# Nanobody mutations against a bacterial RNA-binding S4 domain-containing protein

Target sequence: MRQTETRECWVDALPVTLQQFLKLADIVSSGGEAKWRIGEGEVRVNGAVELRRSRKLQAGDQVAVDGIAHVLLVSIGAAPEGVEDEPLDD

Starting nanobody, numbered sequentially along its chain: QVQLQESGGGLVQAGGSLRLSCAASGGFSRLKSMAWFRQAPGKAREFAAGIIIALGTTDYEDSVKGRFTISRDNAKNTMYLQMNSLKPEDTAVYYCAAVRIALLNLRFDESRVDYWGKGTQVTVSS

Structure prediction before any mutation:
Amino acid sequence: MRQTETRECWVDALPVTLQQFLKLADIVSSGGEAKWRIGEGEVRVNGAVELRRSRKLQAGDQVAVDGIAHVLLVSIGAAPEGVEDEPLDD
Amino acid sequence: QVQLQESGGGLVQAGGSLRLSCAASGGFSRLKSMAWFRQAPGKAREFAAGIIIALGTTDYEDSVKGRFTISRDNAKNTMYLQMNSLKPEDTAVYYCAAVRIALLNLRFDESRVDYWGKGTQVTVSS
């Protein structure tokens, strides 16, 4: 079984919908792209294909796209240290 | 590390306008939320306007609603604050603030801020 890379997406509150999550995690650049990819069955939540872009996610849910898992985490404070070192420029 | 550089401050007459800019640089650009805070003379630094970068969602402190507009450049890494109908009570040092997590409760206090700019002075004369 391939080892799947897991990335963290931190927010301070819920609810977060699947469509919002794809944008927050930088998986898509627009709501239209999110709608398209979800509708095509490209997105899995906790291992199962999810077609509802309005699905409300829970803390700890894993969203997988293109073999990369992204976990939704909820923080009561500053972002954890690992987030600080990612060298991407938006 | 992330560096935030404000510009656009200055002296303006009441009723006037200014546009502040905040450029983010330094190779660490996974910023999820940004905001403008301001500190008036003798007062605490307070939230003025905020944006969730990926969602485009904005919110404002009540005293600036309808007069201030926060926005982000399409080229990214630059945030703006358009300030119209300025009043003497808007006189403050304005700070760019950035946060590495998405703050869905946009009116956040400064304890949530990961990176601060040095500030730019805005002075509104009567």
């Amino acid at each position: 079984m391939r080892q799947t890379e897991t990335r963290e997406c931190w927010v301070d509150a819920l609810p977060v919908t699947l469509q919002q999550f794809l944008k927050l995690a930088d998986i898509v650049s627009s709501g239209g792209e999110a709608k398209w990819r979800i509708g095509e069955g490209e997105v899995r939540v906790n291992g199962a294909v999810e077609l509802r872009r309005s699905r409300k996610l829970q803390a700890g849910d894993q969203v997988a796209v293109d073999g990369i898992a992204h976990v939704l985490l909820v923080s009561i404070g500053a972002a954890p240290e690992g987030v600080e070192d990612e060298p991407l420029d938006d | 590390q992330v560096q935030l550089q404000e510009s656009g401050g200055g002296l303006v007459q009441a009723g006037g306008s200014l546009r502040l800019s905040c450029a983010a640089s330094g190779g660490f650009s996974r910023l999820k939320s940004m905001a403008w805070f301001r500190q008036a003379p003798g007062k605490a630094r307070e939230f003025a306007a905020g944006i969730i970068i990926a969602l485009g969602t904005t919110d404002y402190e009540d005293s600036v609603k309808g007069r201030f507009t926060i926005s982000r450049d399409n080229a990214k890494n630059t945030m703006y604050l358009q300030m119209n109908s300025l009043k003497p009570e808007d006189t403050a040092v304005y700070y760019c603030a950035a946060v590495r997590i998405a703050l869905l409760n946009l009116r956040f206090d400064e304890s949530r801020v990961d990176y601060w700019g040095k500030g730019t002075q805005v002075t509104v004369s009567s």

All structures and binding effects described here are computed, not measured.

## I101T

The binder's I101, in CDR3, rests against target W10 and A79. What happens if it becomes threonine?

The variant is predicted to bind worse, and no reliable pose emerges. Threonine keeps the branched shape but is smaller and more polar, so it probably covers the tryptophan less well. The starting design remains the template.

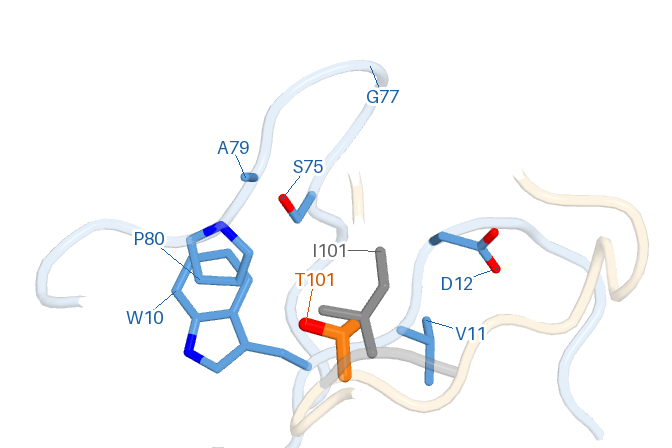
I101T near target W10 and A79, with the old side chain gray, the new one orange and target residues blue. The close-ups each come from a single predicted structure, whose polar contacts are dashed; some don't hold up in repeat predictions, and the text doesn't count them.

## A102L

The binder's A102, in CDR3, forms backbone-to-backbone hydrogen bonds with target W10 and D12. How does leucine fare here?

Predicted affinity decreases sharply, and the complex cannot be modelled with confidence. Backbone pairing needs the chains close together, and the larger side chain may hold them apart.

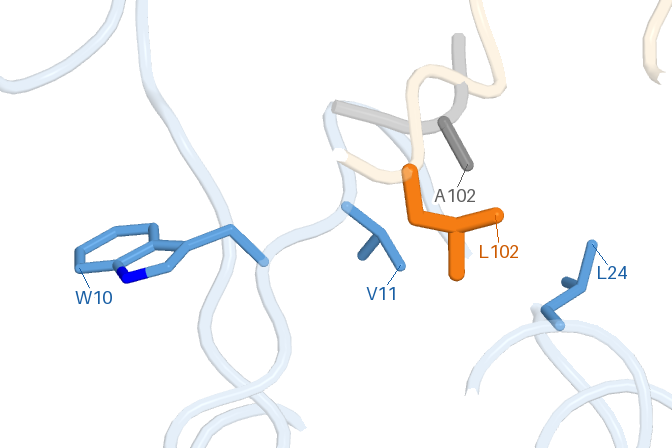
A102L near target W10, V11 and L24.

## S29R + L103R + R112H

In the binder, S29 of CDR1 grazes target L88 and D90, L103 lies against target D12, and R112 hydrogen-bonds to the backbone of target G77. What does rearranging the positive charges do?

It is predicted to impair binding. The new R103 forms a salt bridge with target D12, but R29 and H112 make no lasting contact. The pose shifts, and the binder's N105 loses its backbone bond to D12. The lost hydrogen bonds may outweigh the new charge pair.

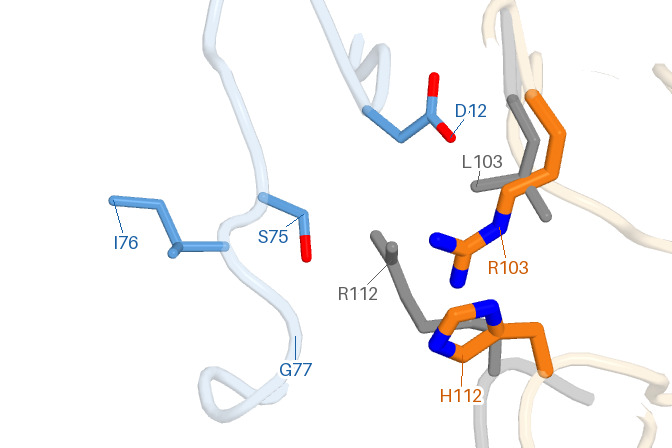
L103R and R112H near target D12, S75 and G77.

## S29K + A54E + Y115D

The binder's S29 brushes the target's tail, A54 in CDR2 touches target L24, and Y115 in CDR3 has no stable contact. How do three charged replacements compare?

This variant is expected to be a weaker binder, and its placement is uncertain. A glutamate against the hydrophobic target L24 is a plausible cause, although the three effects cannot be separated.

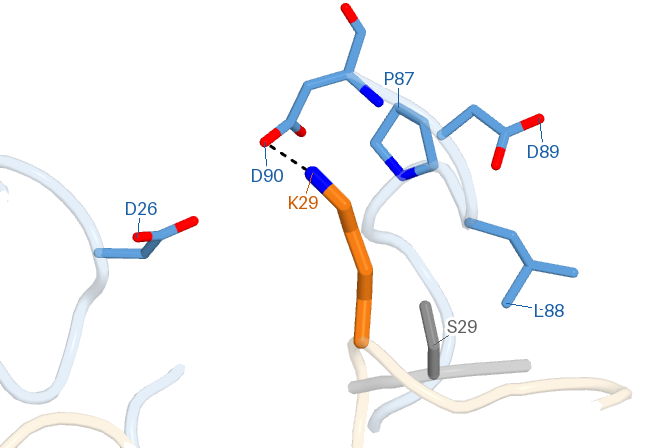
S29K near target D26, L88 and D90.

## I101N + R112P

The binder's I101 contacts target W10 and A79, while R112 bonds to the backbone of target G77. What follows from changing both?

The pair is predicted to bind much worse, with no dependable pose. Asparagine puts a polar amide where a hydrocarbon met the tryptophan. Proline cannot donate arginine's hydrogen bond and also constrains the loop, so both may contribute.

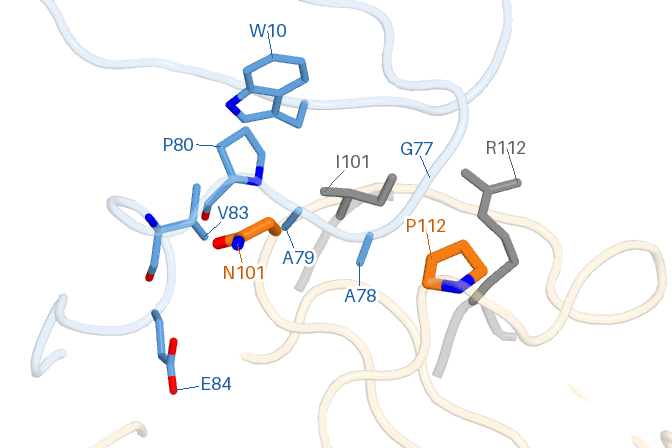
I101N and R112P near target W10, G77 and A79, with the designs superimposed.

## I52V + N105S

The binder's I52, in CDR2, only skims target L24, and N105, in CDR3, bonds to target D12 through its backbone. What is the effect of shortening both side chains?

Predicted affinity increases greatly. S105 keeps the backbone bond and adds a side-chain bond to target D12, while V52 still only skims L24. The binder's L104 leaves target A13 for V11 and L24. A short hydroxyl side chain suits an aspartate partner, which may explain the gain, though V52 could share the credit. This variant becomes the template.

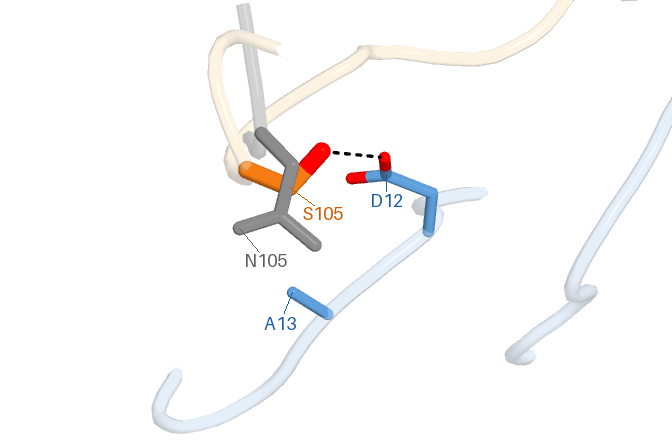
N105S near target D12 and A13.

## D109E

The binder's D109, in CDR3, has no persistent contact with the target. Does lengthening it by one carbon matter?

The mutation is expected to enhance affinity and joins the template. E109 also stays clear of the target, so the contacts do not explain the gain.

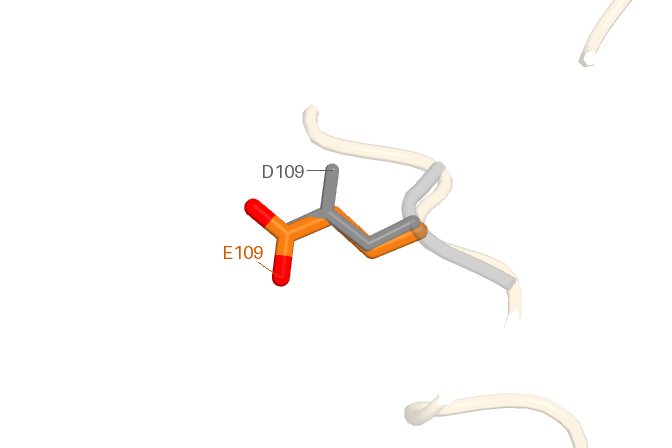
D109E, with no target residue close enough to draw.

## S29A + L55V + L103F

The binder's S29 now grazes target D26, L55 in CDR2 lies across target Q20, K23 and L24, and L103 meets target D12. How do these nonpolar replacements perform?

The variant is expected to be a far weaker binder, and no trustworthy pose is found. Valine may be too short to span the three helix residues that leucine covers, but the other mutations could also be responsible.

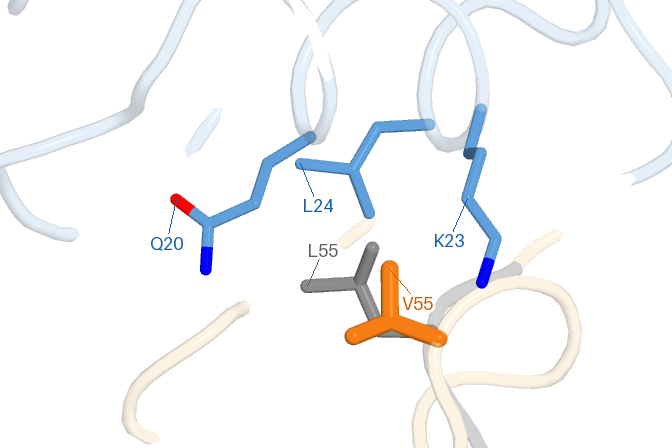
L55V near target Q20, K23 and L24.

## S105A + D114E

The binder's S105 holds target D12 through both backbone and side chain, while D114 in CDR3 has no regular partner. What comes of removing the hydroxyl and extending the acid?

Together they are predicted to impair binding. A105 keeps only the backbone bond, and E114 touches target A79. The loss supports a role for the serine hydroxyl, although S105A is not tested alone.

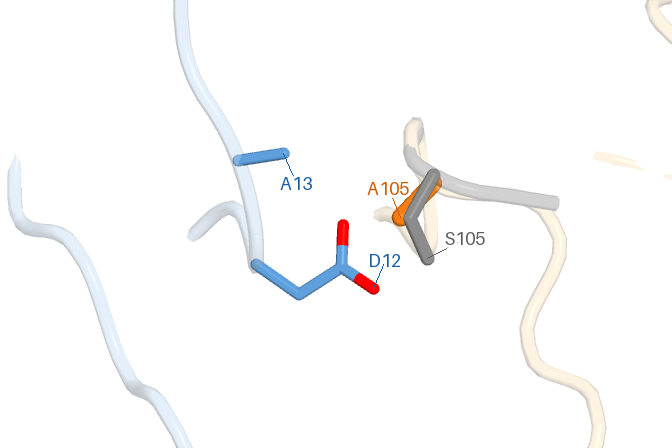
S105A near target D12 and A13.

## V52I + R100T + I101T

In the template, the binder's V52 lightly touches target L24, R100 contacts target V83, and I101 covers target W10, V11 and D12. How does restoring I52 alongside two threonines compare?

Predicted affinity decreases steeply, and the pose is unresolved. I101T is already unfavorable alone in the starting design, so poorer hydrophobic packing probably accounts for part of this.

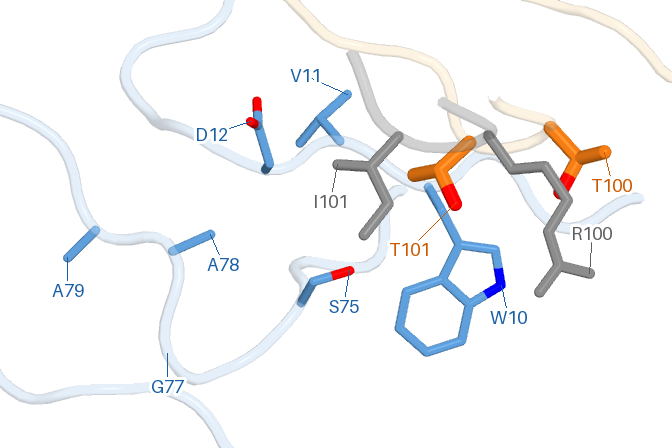
I101T and R100T near target W10, V11, D12 and A79.

## V52A + R112P

The binder's V52 and R112 make only glancing contacts, with target L24 and D12 respectively. What do alanine and proline do in their place?

They are expected to reduce affinity substantially, and the binder has no convincing placement. Such light contacts explain little. Proline may distort CDR3, consistent with the earlier R112P variant, or alanine may leave CDR2 underpacked.

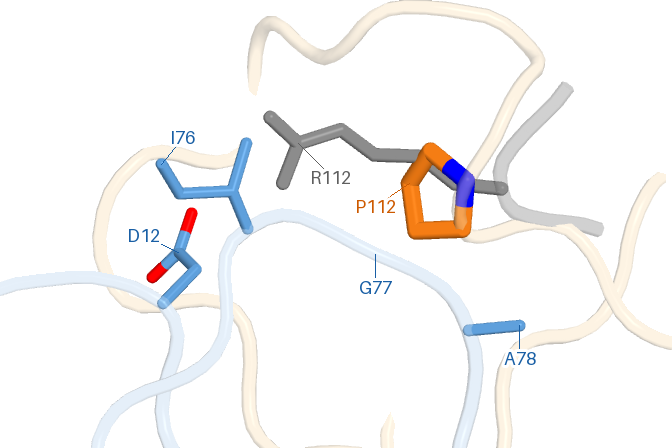
R112P near target D12, I76 and G77.

## L103Y + S105E

Two binder residues meet target D12: L103 by packing and S105 by hydrogen bonding. How do tyrosine and glutamate compare?

The variant is predicted to bind far worse and yields no reliable complex. Glutamate likely repels the aspartate that serine bonds to, and the tyrosine ring may add crowding.

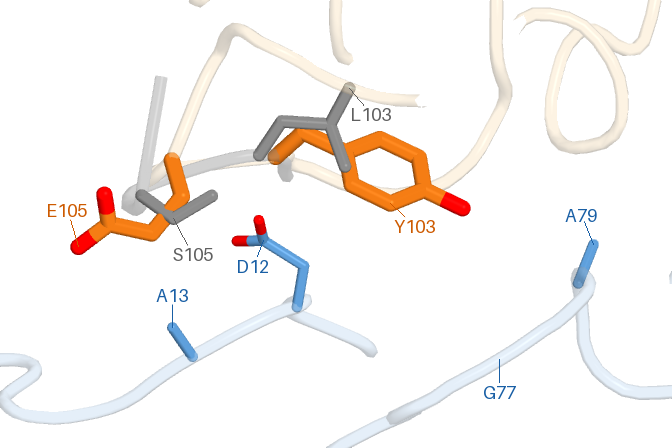
S105E and L103Y near target D12 and A13.

## R30K + L103F + S105R

The binder's R30, in CDR1, has no consistent contact, while L103 and S105 engage target D12. What if this set puts a positive charge beside that aspartate?

It is predicted to impair binding severely. R105 keeps the backbone bond and touches target A13, but neither replaces serine's side-chain bond nor forms a salt bridge. In a shifted pose, F103 meets target D12, K30 reaches target L88, and the binder's R112 touches target G77. Close fit at D12 seems to matter more than opposite charge.

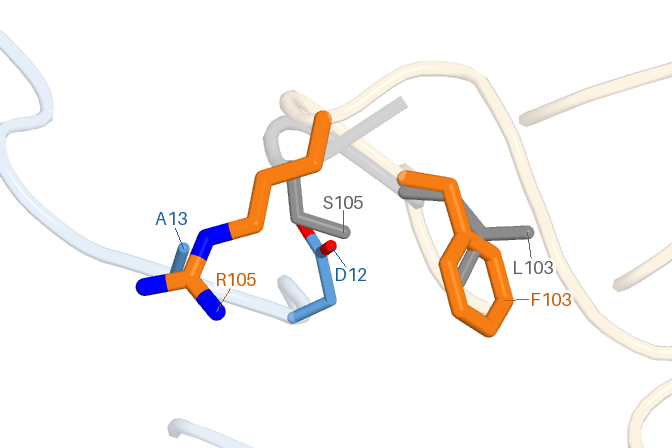
S105R and L103F near target D12 and A13.

## R30S + V99I + L106G

None of the binder's R30 in CDR1 or V99 and L106 in CDR3 holds a lasting contact with the target. What does changing all three do?

The result is expected to be a stronger binder and becomes the template. The new residues also lack stable contacts, while the pose shifts and the binder's L104 leaves target L24. An effect on loop shape is possible, but the contacts give no clear explanation.

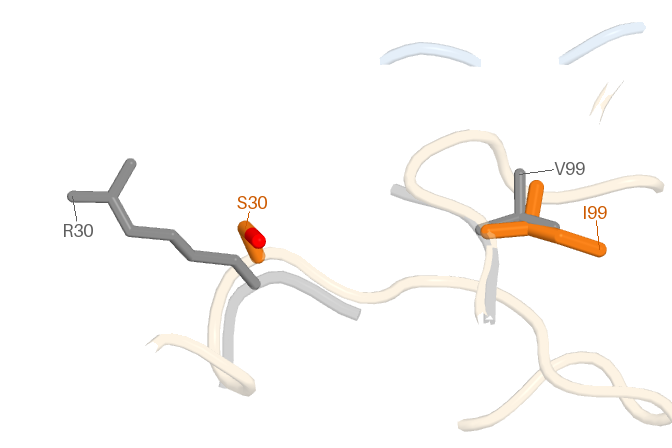
R30S and V99I with the designs superimposed and no target residue close enough to draw.

## L55V + L104R + R112T

The binder's L55 spans target Q20, K23 and L24. Its L104 touches target V11 and makes a backbone bond to D12, and R112 now bonds to the backbone and side chain of target S75. How does replacing all three turn out?

A large decrease in affinity is predicted, with no credible pose. Each mutation could cost something: valine has less reach, arginine brings charge beside hydrophobic V11, and threonine is probably too short to reach S75.

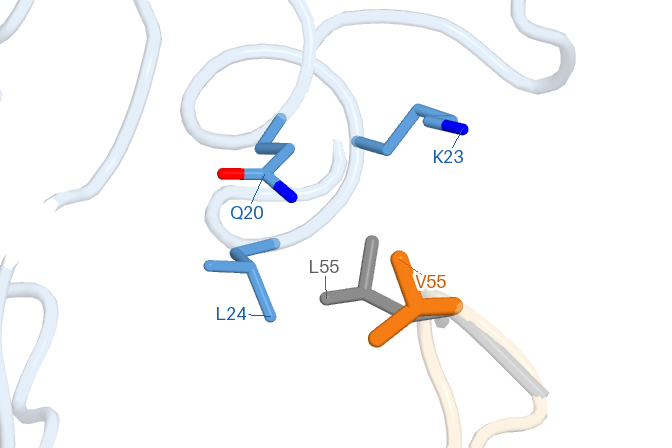
L55V near target Q20, K23 and L24, with the designs superimposed.

## K32R + L55I + S105L

The binder's K32, in CDR1, bonds to the backbone of target L24 and forms a salt bridge with D26. Its L55 covers the target helix, and S105 bonds to target D12. What do two conservative swaps and a leucine bring?

This variant is predicted to bind much worse, and its pose shifts. R32 keeps the L24 bond and touches target C9 but loses the salt bridge. I55 retains only target L24. L105 keeps its backbone bond and rests on target D12 and A13 without a side-chain bond, and the binder's R112 loses its bonds to target S75. The added packing apparently cannot offset these losses.

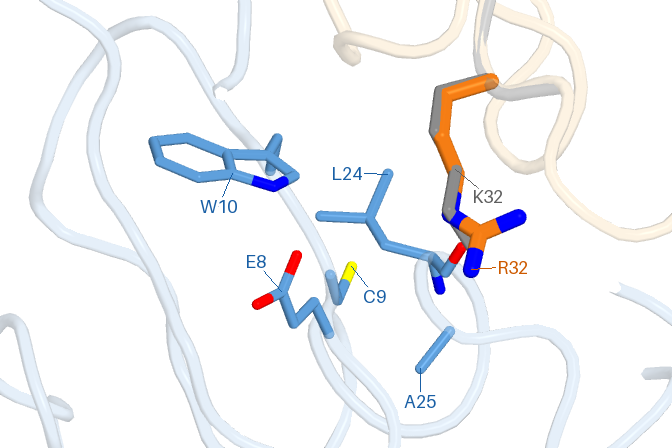
K32R near target C9, L24 and A25, with the designs superimposed.

## I101L + L103F + V113L

In CDR3, the binder's I101 covers target W10, V11 and D12, L103 touches D12, and V113 has no steady partner. How do other hydrophobic side chains compare?

They are expected to reduce affinity. L101 and F103 keep the same partners, L113 gains none, and the binder's L104 regains target L24. The contacts do not account for the loss, though subtler differences in shape might.

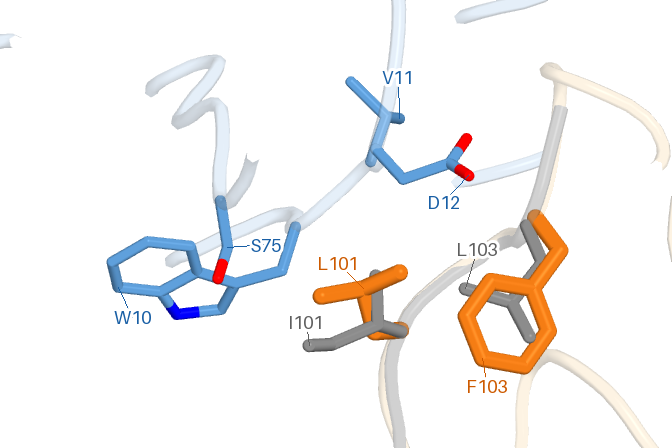
I101L and L103F near target W10, V11 and D12.

## R100Y

The binder's R100, in CDR3, now just brushes target W10. What does tyrosine do here?

Predicted affinity is about the same. Y100 makes no stable contact, suggesting that this position contributes little in the current pose. The template keeps arginine.

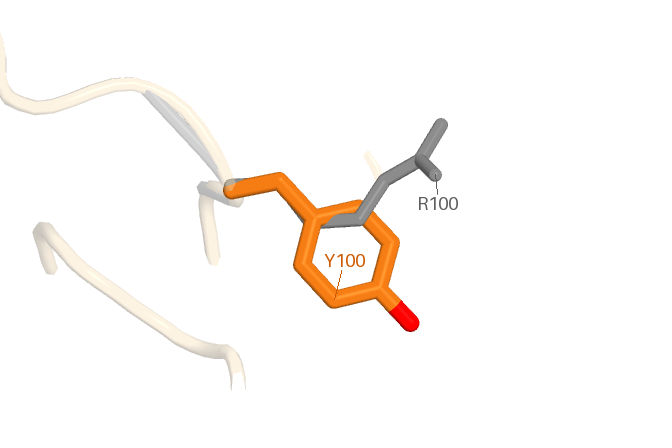
R100Y, with no target residue close enough to draw.

## What this target wants from a binder

The best design carries R30S + I52V + V99I + N105S + L106G + D109E. It has a confidently modelled interface and is predicted to bind far better than the start.

Its sequence: QVQLQESGGGLVQAGGSLRLSCAASGGFSSLKSMAWFRQAPGKAREFAAGIVIALGTTDYEDSVKGRFTISRDNAKNTMYLQMNSLKPEDTAVYYCAAIRIALLSGRFEESRVDYWGKGTQVTVSS

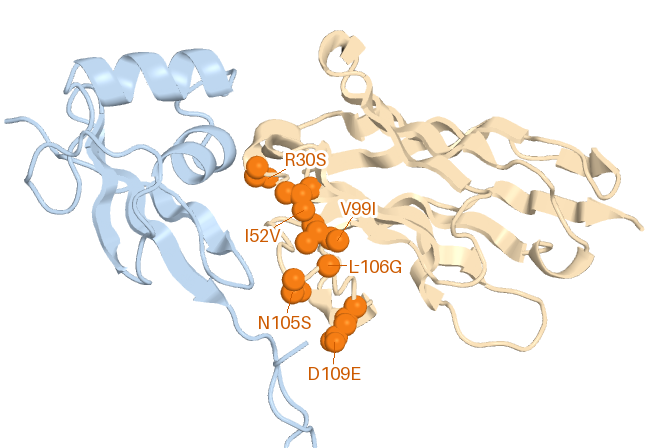
The final complex, with the target pale blue, the binder pale orange and side chains that differ from the start as orange spheres.

The predictions favor a CDR3 fitted closely along target W10, V11 and D12. In the binder, that means hydrophobic I101, a small A102 whose backbone pairs with the target, leucines at 103 and 104, and S105 bonding to D12 through backbone and hydroxyl. The long R112 side chain adds hydrogen bonds to target S75.

At the target helix of Q20, K23 and L24, the predictions favor the binder's nonpolar A54 and L55, with K32 bonding to the L24 backbone and pairing with target D26. Mutations without direct contacts can also improve predicted binding, for unclear reasons.

The predictions disfavor a polar residue at binder position 101 and bulk at 102. Less certainly, because these come only in combinations, they disfavor aromatics at 103, large or charged residues at 105, valine or isoleucine at 55, and proline at 112.